# Shaping a nanobody against an XRE family regulator

An aspartate on one helix of the target stood out at this site, surrounded by a loop of the starting nanobody. The target was an XRE family transcriptional regulator from Chloroflexota, possibly a single domain of it.

Target sequence: MKITAYVSGALTGGDEIELLKHFYERIAETCKSAGIDAYVPHLVSDPIGNPNMTPEEVYDLDRRQVLDSNLLVAYVGYPSLGVGQEIEIARENNIPVVMLMENDRRISRMARGNPAVVAEIHFTDQDDALHQLSHWLKEWKA

Starting nanobody: QVQLVESGGGLVQVGGSLRLSCVVSGSDFSLSMIGWYRQAPGKRREMVADITRRGNIKYAGSVKGRFTISRDNAKKTSYLQMNNVKPEDTGVYYCRLVHNRQYWGQGTQVTVSS

Co-folded model of the target and the binder:
Amino acid sequence: MKITAYVSGALTGGDEIELLKHFYERIAETCKSAGIDAYVPHLVSDPIGNPNMTPEEVYDLDRRQVLDSNLLVAYVGYPSLGVGQEIEIARENNIPVVMLMENDRRISRMARGNPAVVAEIHFTDQDDALHQLSHWLKEWKA
Amino acid sequence: QVQLVESGGGLVQVGGSLRLSCVVSGSDFSLSMIGWYRQAPGKRREMVADITRRGNIKYAGSVKGRFTISRDNAKKTSYLQMNNVKPEDTGVYYCRLVHNRQYWGQGTQVTVSS
């Protein structure tokens, strides 16, 4: 039985989104190093790379991938309606969520209070985030 | 290099049966979701069936009860068994593989004749 994760994070917004996409890919590599296969939505459904996918097709695919995962790894430091929806889909389906956010970042209490959230990782920079995530994943998997 | 090769298409009489195959090379098939889509001339591509890496199956309402999707991870192959075919099943059938990217086959033509 393989253990799988869905990497959740904002995909629309200003120029900083492209830097965040790289961060999501690094999160996926950290999961792989812990023996966890990770789905990264923008690699599959990016509007630039896949402009012909309709909103309905994107929703159906991403929901199927959340439902088919054992863990949601959610970067919440940049606000996203999609991330919020994915956290709630995880809750309805008993899929645990680990949240990643910068230190001192104000995050919606509605998201942080979601019962699916089993851990919050507060980080100083991306390297620190991935270091903490790596340690958390090893304990979670054990 | 990931490749998806569909086969098994052709002419089939209304009410008949046809079995499509999609052989995948160059990826870890067992980690992938695989699906079948179809496109008739002048229409949008539509989902027919998919099966996740964990074995969960979804069908389009128009084919439920008539079509069966399956996968054989050892052979890196997905099958679409089409029974009791109707004229509206005519089209080009594509397989899609989703893991850390999505990949499409070249398609195989299915034509349902009376």

Numbering runs sequentially along each chain, without an antibody scheme. All structures and binding effects were computed, and confirming them would take experiments. Each step made one substitution in the working design, the best nanobody up to that point.

## The helix face and the neighboring strand

The first substitution was T52V in CDR2, where Thr52 packed against the target's Asp68 and hydrogen-bonded to it. When valine was introduced, predicted binding declined. No reliable pose emerged. Valine has threonine's shape without its hydroxyl, which suggested that the hydrogen bond mattered.

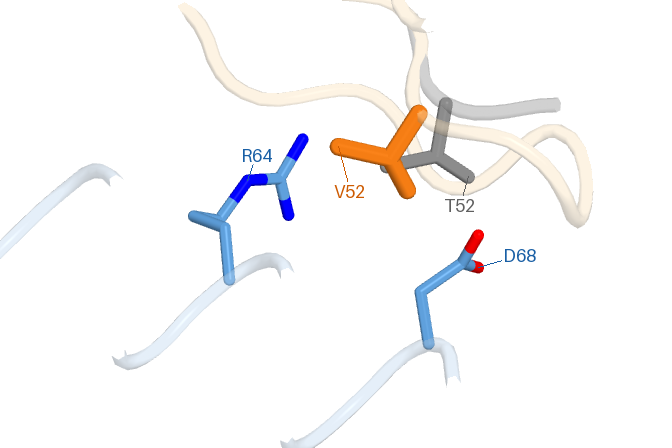
T52V overlaid on the earlier pose near Arg64 and Asp68, with the old side chain gray, the new one orange and target residues blue. Each close-up shows one of several predicted models, with close polar atoms joined by dashes; a bond that most other predictions lack is treated as absent in the text.

T52N replaced the same partner of target Asp68 with an amide. As modeled, it appeared to impair binding, and the complex could not be placed with confidence. Asparagine can donate hydrogen bonds, but perhaps not with the geometry needed here.

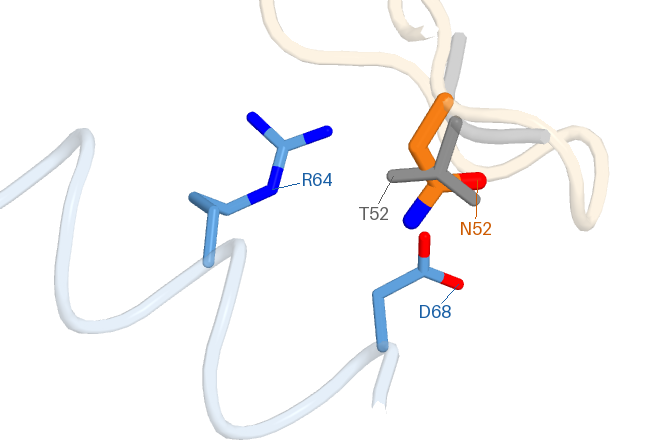
T52N beside target Arg64 and Asp68.

In CDR1, L31W enlarged a leucine that rested on the target's Lys2. The computed call was that binding stayed about flat, so leucine remained. Tryptophan also reached target Asp37, and binder Asn56 bonded to Asp68. Those gains may have been offset as binder Met33 left target Leu61 and binder Arg53 lost its bond to Thr4.

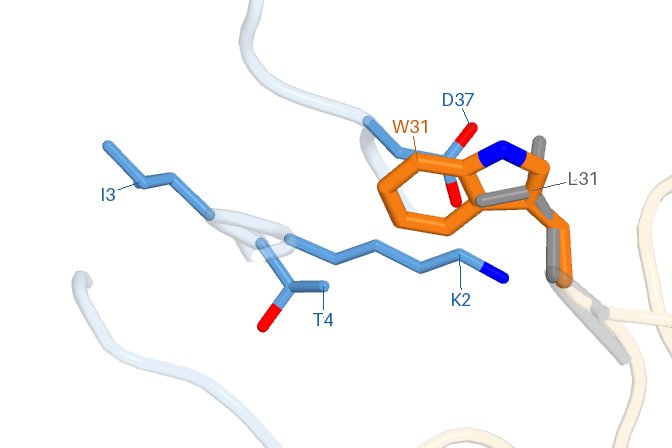
L31W with target Lys2, Ile3, Thr4 and Asp37.

D50E lengthened Asp50 of CDR2, which formed a salt bridge with the target's Arg64. On this prediction, binding would be weaker. The pose became uncertain despite the preserved charge, so the acid's reach probably mattered.

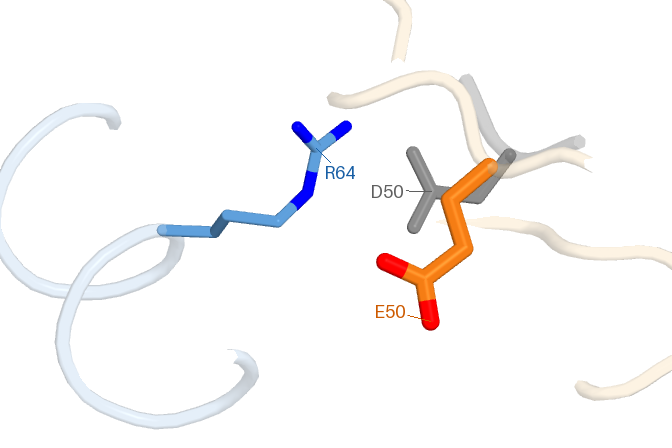
D50E near target Arg64.

D50R reversed the charge in that salt bridge. Here, predicted binding got worse, again without a dependable pose. An arginine facing target Arg64 would plausibly repel it, and the working design kept Asp50.

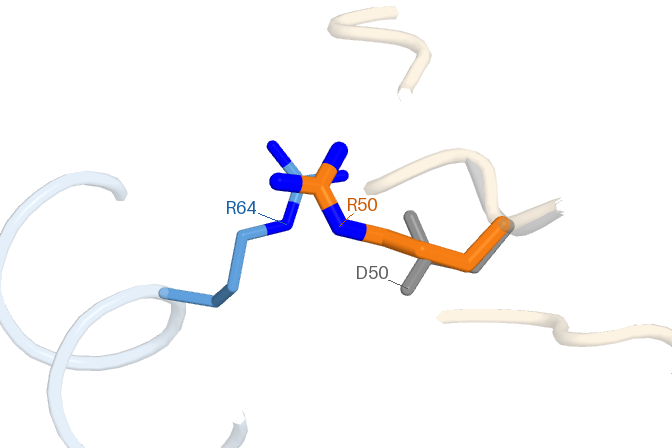
D50R overlaid on the earlier pose near target Arg64.

## CDR3 beside Leu43 and Val44

R101G removed a CDR3 side chain that only grazed the target's Leu43 and Val44. With glycine introduced, predicted binding improved, and R101G was carried forward. Glycine made just as little contact, but binder Asn100 now hydrogen-bonded to the backbone of target Ala38 and Val40. Binder Met33 gained packing on Arg64, while binder His99 and Gln102 lost some of theirs. Shedding a long, charged side chain may have let the loop settle against the target.

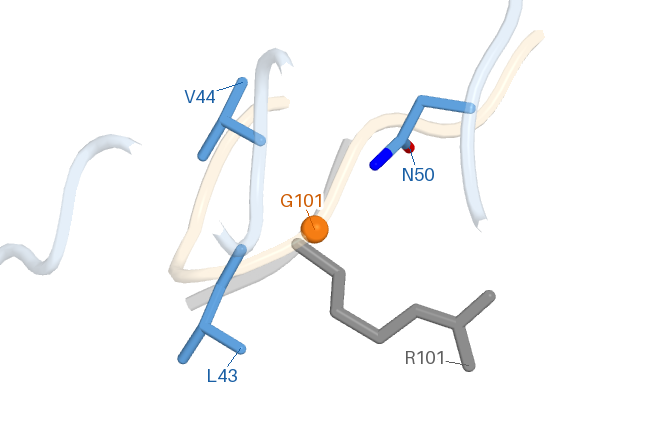
R101G with target Leu43, Val44 and Asn50.

## Around Arg64 and Asp68

M33Q put a polar amide in CDR1, where Met33 lay against the target's Arg64. In the model, it appeared to impair binding severely, leaving no trustworthy pose. Methionine's flexible, nonpolar chain probably suited the hydrocarbon stem of that arginine better.

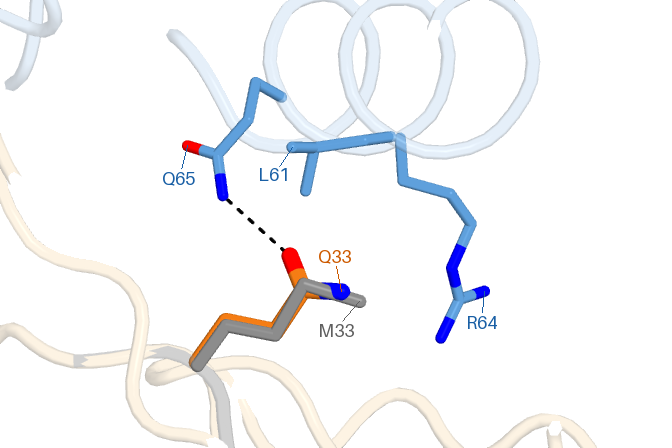
M33Q with target Leu61, Arg64 and Gln65.

T52S trimmed a methyl group from the threonine that touched and bonded to target Asp68. The call was for essentially unchanged binding, and threonine stayed. Serine gave up the packing but held the hydrogen bond, consistent with the hydroxyl being the useful part. Elsewhere, binder Leu31 reached target Asp37 and binder Lys58 reached Asp60.

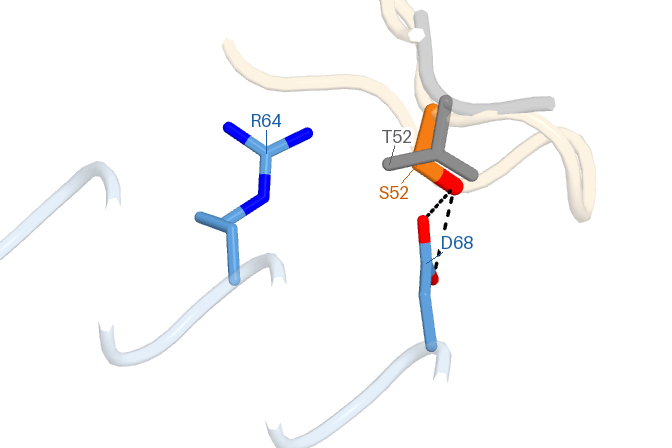
T52S beside target Arg64 and Asp68.

M33I exchanged the methionine on target Arg64 for a branched hydrophobe. This was predicted to make binding weaker. Isoleucine only brushed target Leu61 and Gln65. Binder Leu31 gained contact with Asp37, and binder Asp50 no longer sat close to the like-charged Asp60, but neither made up the difference. Position 33 seemed to need reach as well as nonpolar character.

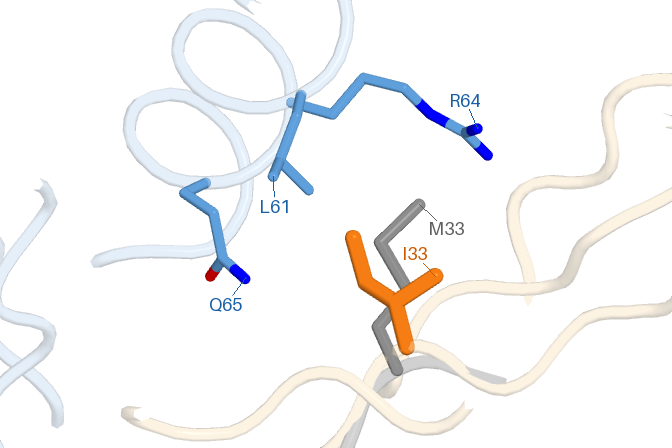
M33I with target Leu61, Arg64 and Gln65.

## The Asp37 to Tyr39 strand and its surroundings

H99W replaced a CDR3 histidine that hydrogen-bonded to the target's Asp37. When it came to this substitution, predicted binding got much better, and it joined the working design. Tryptophan lay across target Asp37, Ala38 and Tyr39, while binder Asn100 packed on Tyr39 and binder Leu31 on Asp37. Broad coverage of the strand apparently outweighed the lost hydrogen bond, along with the Thr52 packing and Arg53 salt bridge that the binder gave up at Asp68.

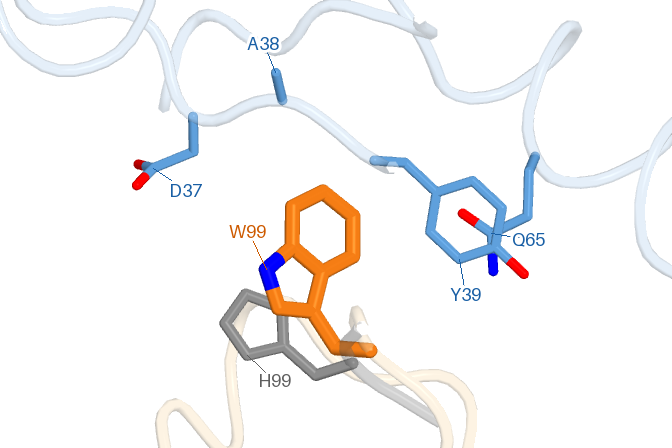
H99W with target Asp37, Ala38, Tyr39 and Gln65.

S30L altered a CDR1 serine that by then scarcely met target Lys2. When leucine was introduced, computed binding held steady, and serine was retained. Binder Thr52 regained packing on Asp68, but the leucine found no lasting partner, probably because it lay at the rim.

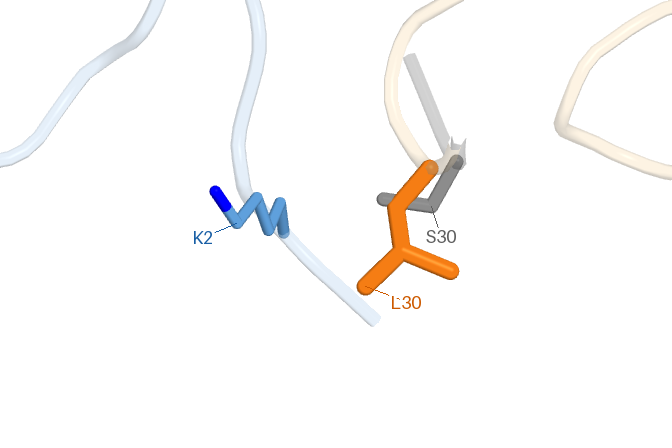
S30L near target Lys2.

G101T restored a side chain where glycine skimmed target Leu43 and Val44. As modeled, it left binding about the same, so glycine stayed. Threonine was equally peripheral, although binder Thr52 and Arg53 added contacts with Asp68 and binder Trp99 touched Thr4. The earlier gain therefore seemed to come from losing arginine more than from glycine's special flexibility.

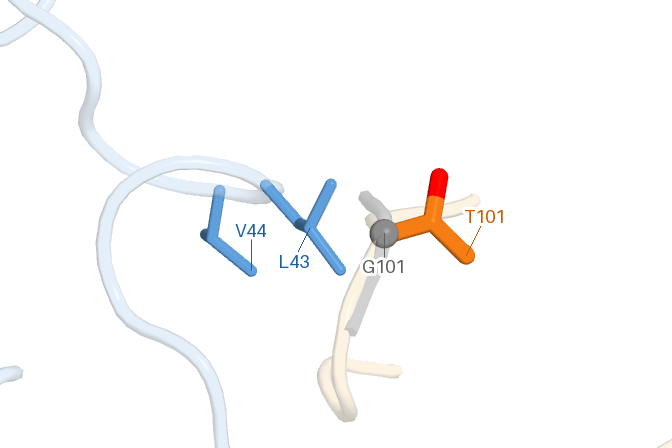
G101T near target Leu43 and Val44.

## CDR2 and CDR3 across the helix and strand

T52Y placed a large ring where threonine now leaned on target Arg64 and bonded to Asp68. The computed call was that binding fell sharply, with no convincing pose. Tyrosine's hydroxyl sits far from the backbone, and its ring likely crowded the helix.

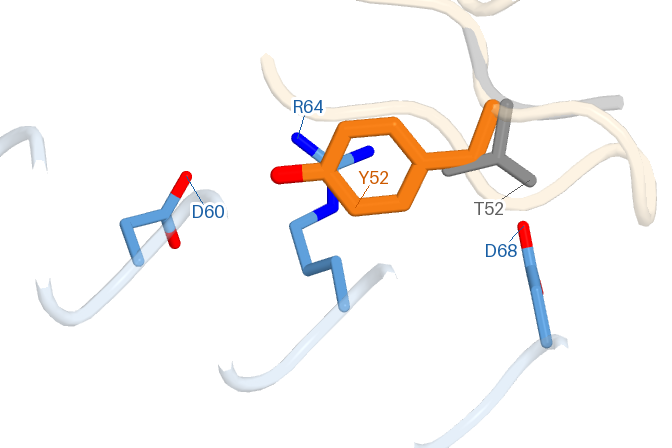
T52Y overlaid on the earlier pose near target Asp60, Arg64 and Asp68.

W99F shrank the ring that covered target Asp37, Ala38 and Tyr39. On this prediction, binding would be far weaker. Phenylalanine still touched Asp37 and Tyr39 but missed Ala38. Binder Arg53 lost its bond to Gln65, though it and Thr52 gained contacts with Asp68. Being aromatic was apparently not enough without the breadth of the indole.

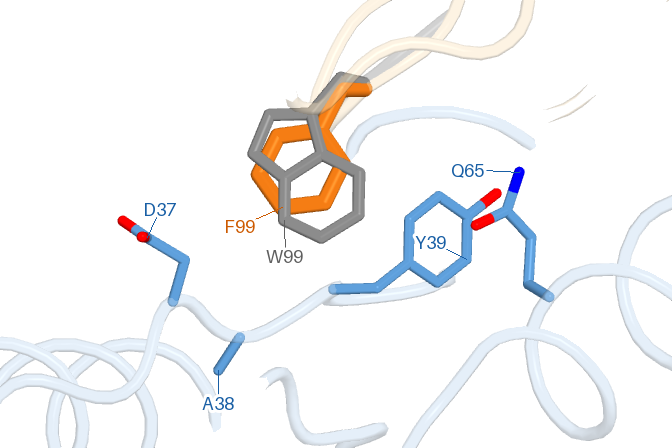
W99F with target Asp37, Ala38, Tyr39 and Gln65.

T52S was then tested in the design carrying Trp99, where Thr52 contacted target Arg64 and bonded to Asp68. In this setting, predicted binding got better, and serine was adopted. It kept the hydrogen bond and dropped the packing on Arg64. The contacts did not explain the gain, but the earlier neutral result suggested that a substitution's value depends on the rest of the design.

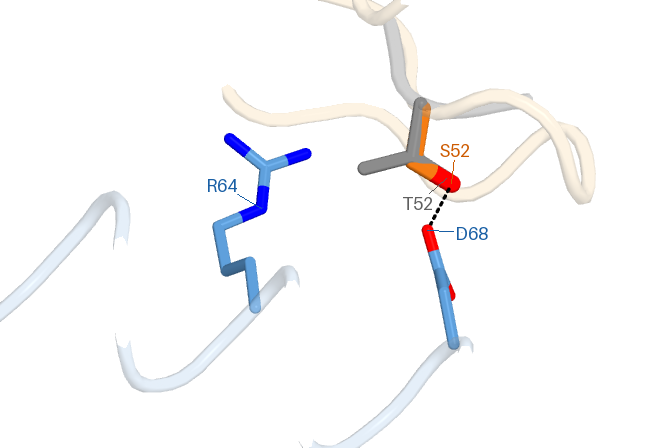
T52S in the Trp99 design, beside target Arg64 and Asp68.

R54H shortened a CDR2 arginine that packed on target Asp68 and bonded to both its backbone and Asn70. With histidine introduced, predicted binding declined. The Asp68 contacts survived, but the Asn70 bond disappeared, as did binder Arg53's bond to Ser69. Arginine's length probably helped engage the loop beyond the helix.

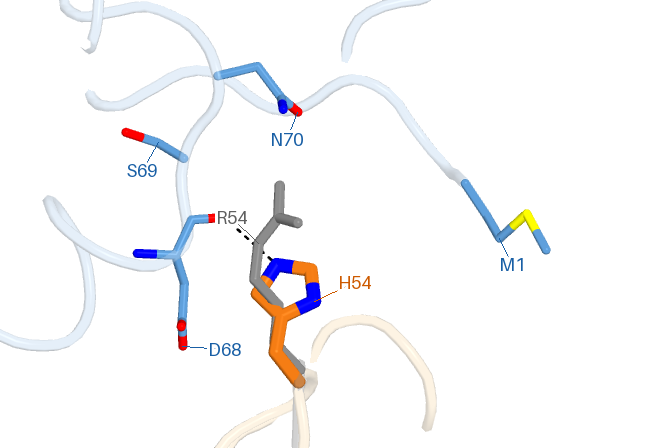
R54H with target Met1, Asp68, Ser69 and Asn70.

W99L put an aliphatic side chain in place of the indole on target Asp37, Ala38 and Tyr39. It appeared in the model to impair binding greatly. Leucine made only glancing contact with target Tyr39 and Val44. Binder Gln102 picked up Asn50, but binder Asn100, Arg53 and Arg54 lost bonds to Ala38, Ser69 and Asn70, respectively. The large ring may have helped seat both loops.

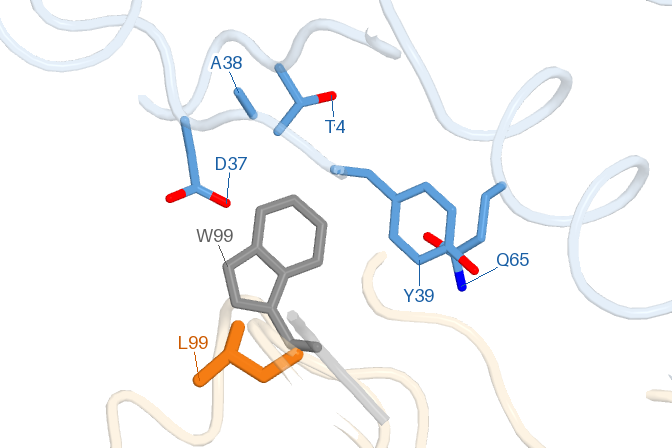
W99L with target Thr4, Asp37, Ala38, Tyr39 and Gln65.

K58Q neutralized a CDR2 lysine that formed a salt bridge with target Asp60. The call was that predicted binding stayed about level, so lysine was kept. Glutamine hydrogen-bonded to Asp60 and packed on target Arg64, apparently an even trade.

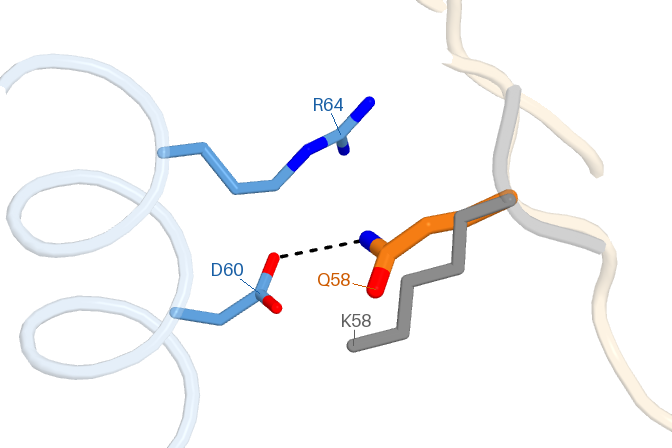
K58Q with target Asp60 and Arg64.

## The whole interface

The best design combined R101G, H99W and T52S. It had a confidently modeled interface and was predicted to bind far better than the starting nanobody.

Final nanobody: QVQLVESGGGLVQVGGSLRLSCVVSGSDFSLSMIGWYRQAPGKRREMVADISRRGNIKYAGSVKGRFTISRDNAKKTSYLQMNNVKPEDTGVYYCRLVWNGQYWGQGTQVTVSS

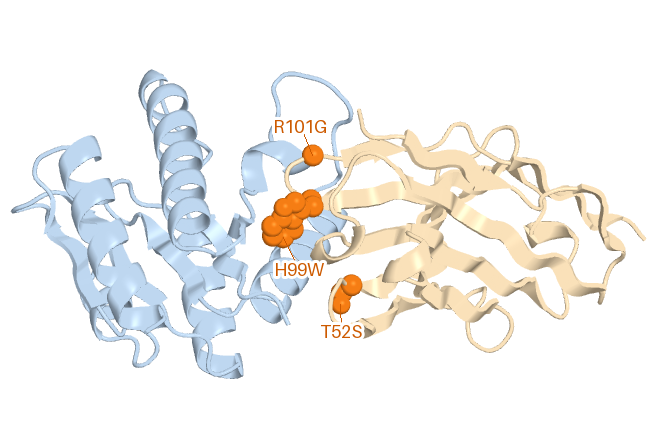
The final complex, with the target pale blue, the binder pale orange and the changed side chains as orange spheres.

On the target's strand, the predictions favored tryptophan at binder position 99, spanning Asp37 to Tyr39, with binder Asn100 bonded to the nearby backbone. On the helix, they favored a small hydroxyl side chain at position 52 for Asp68, and a short acid at 50 and methionine at 33 for Arg64. Arginine at 54 reached target Asn70, while binder Arg53, never varied, linked Thr4, Gln65, Asp68 and Ser69.

Binder positions 30, 31 and 58 tolerated the alternatives tried, and 101 did well with either glycine or threonine. The predictions argued against smaller side chains at 99, bulk or loss of the hydroxyl at 52, a longer acid or a positive charge at 50, glutamine or isoleucine at 33, histidine at 54, and arginine at 101.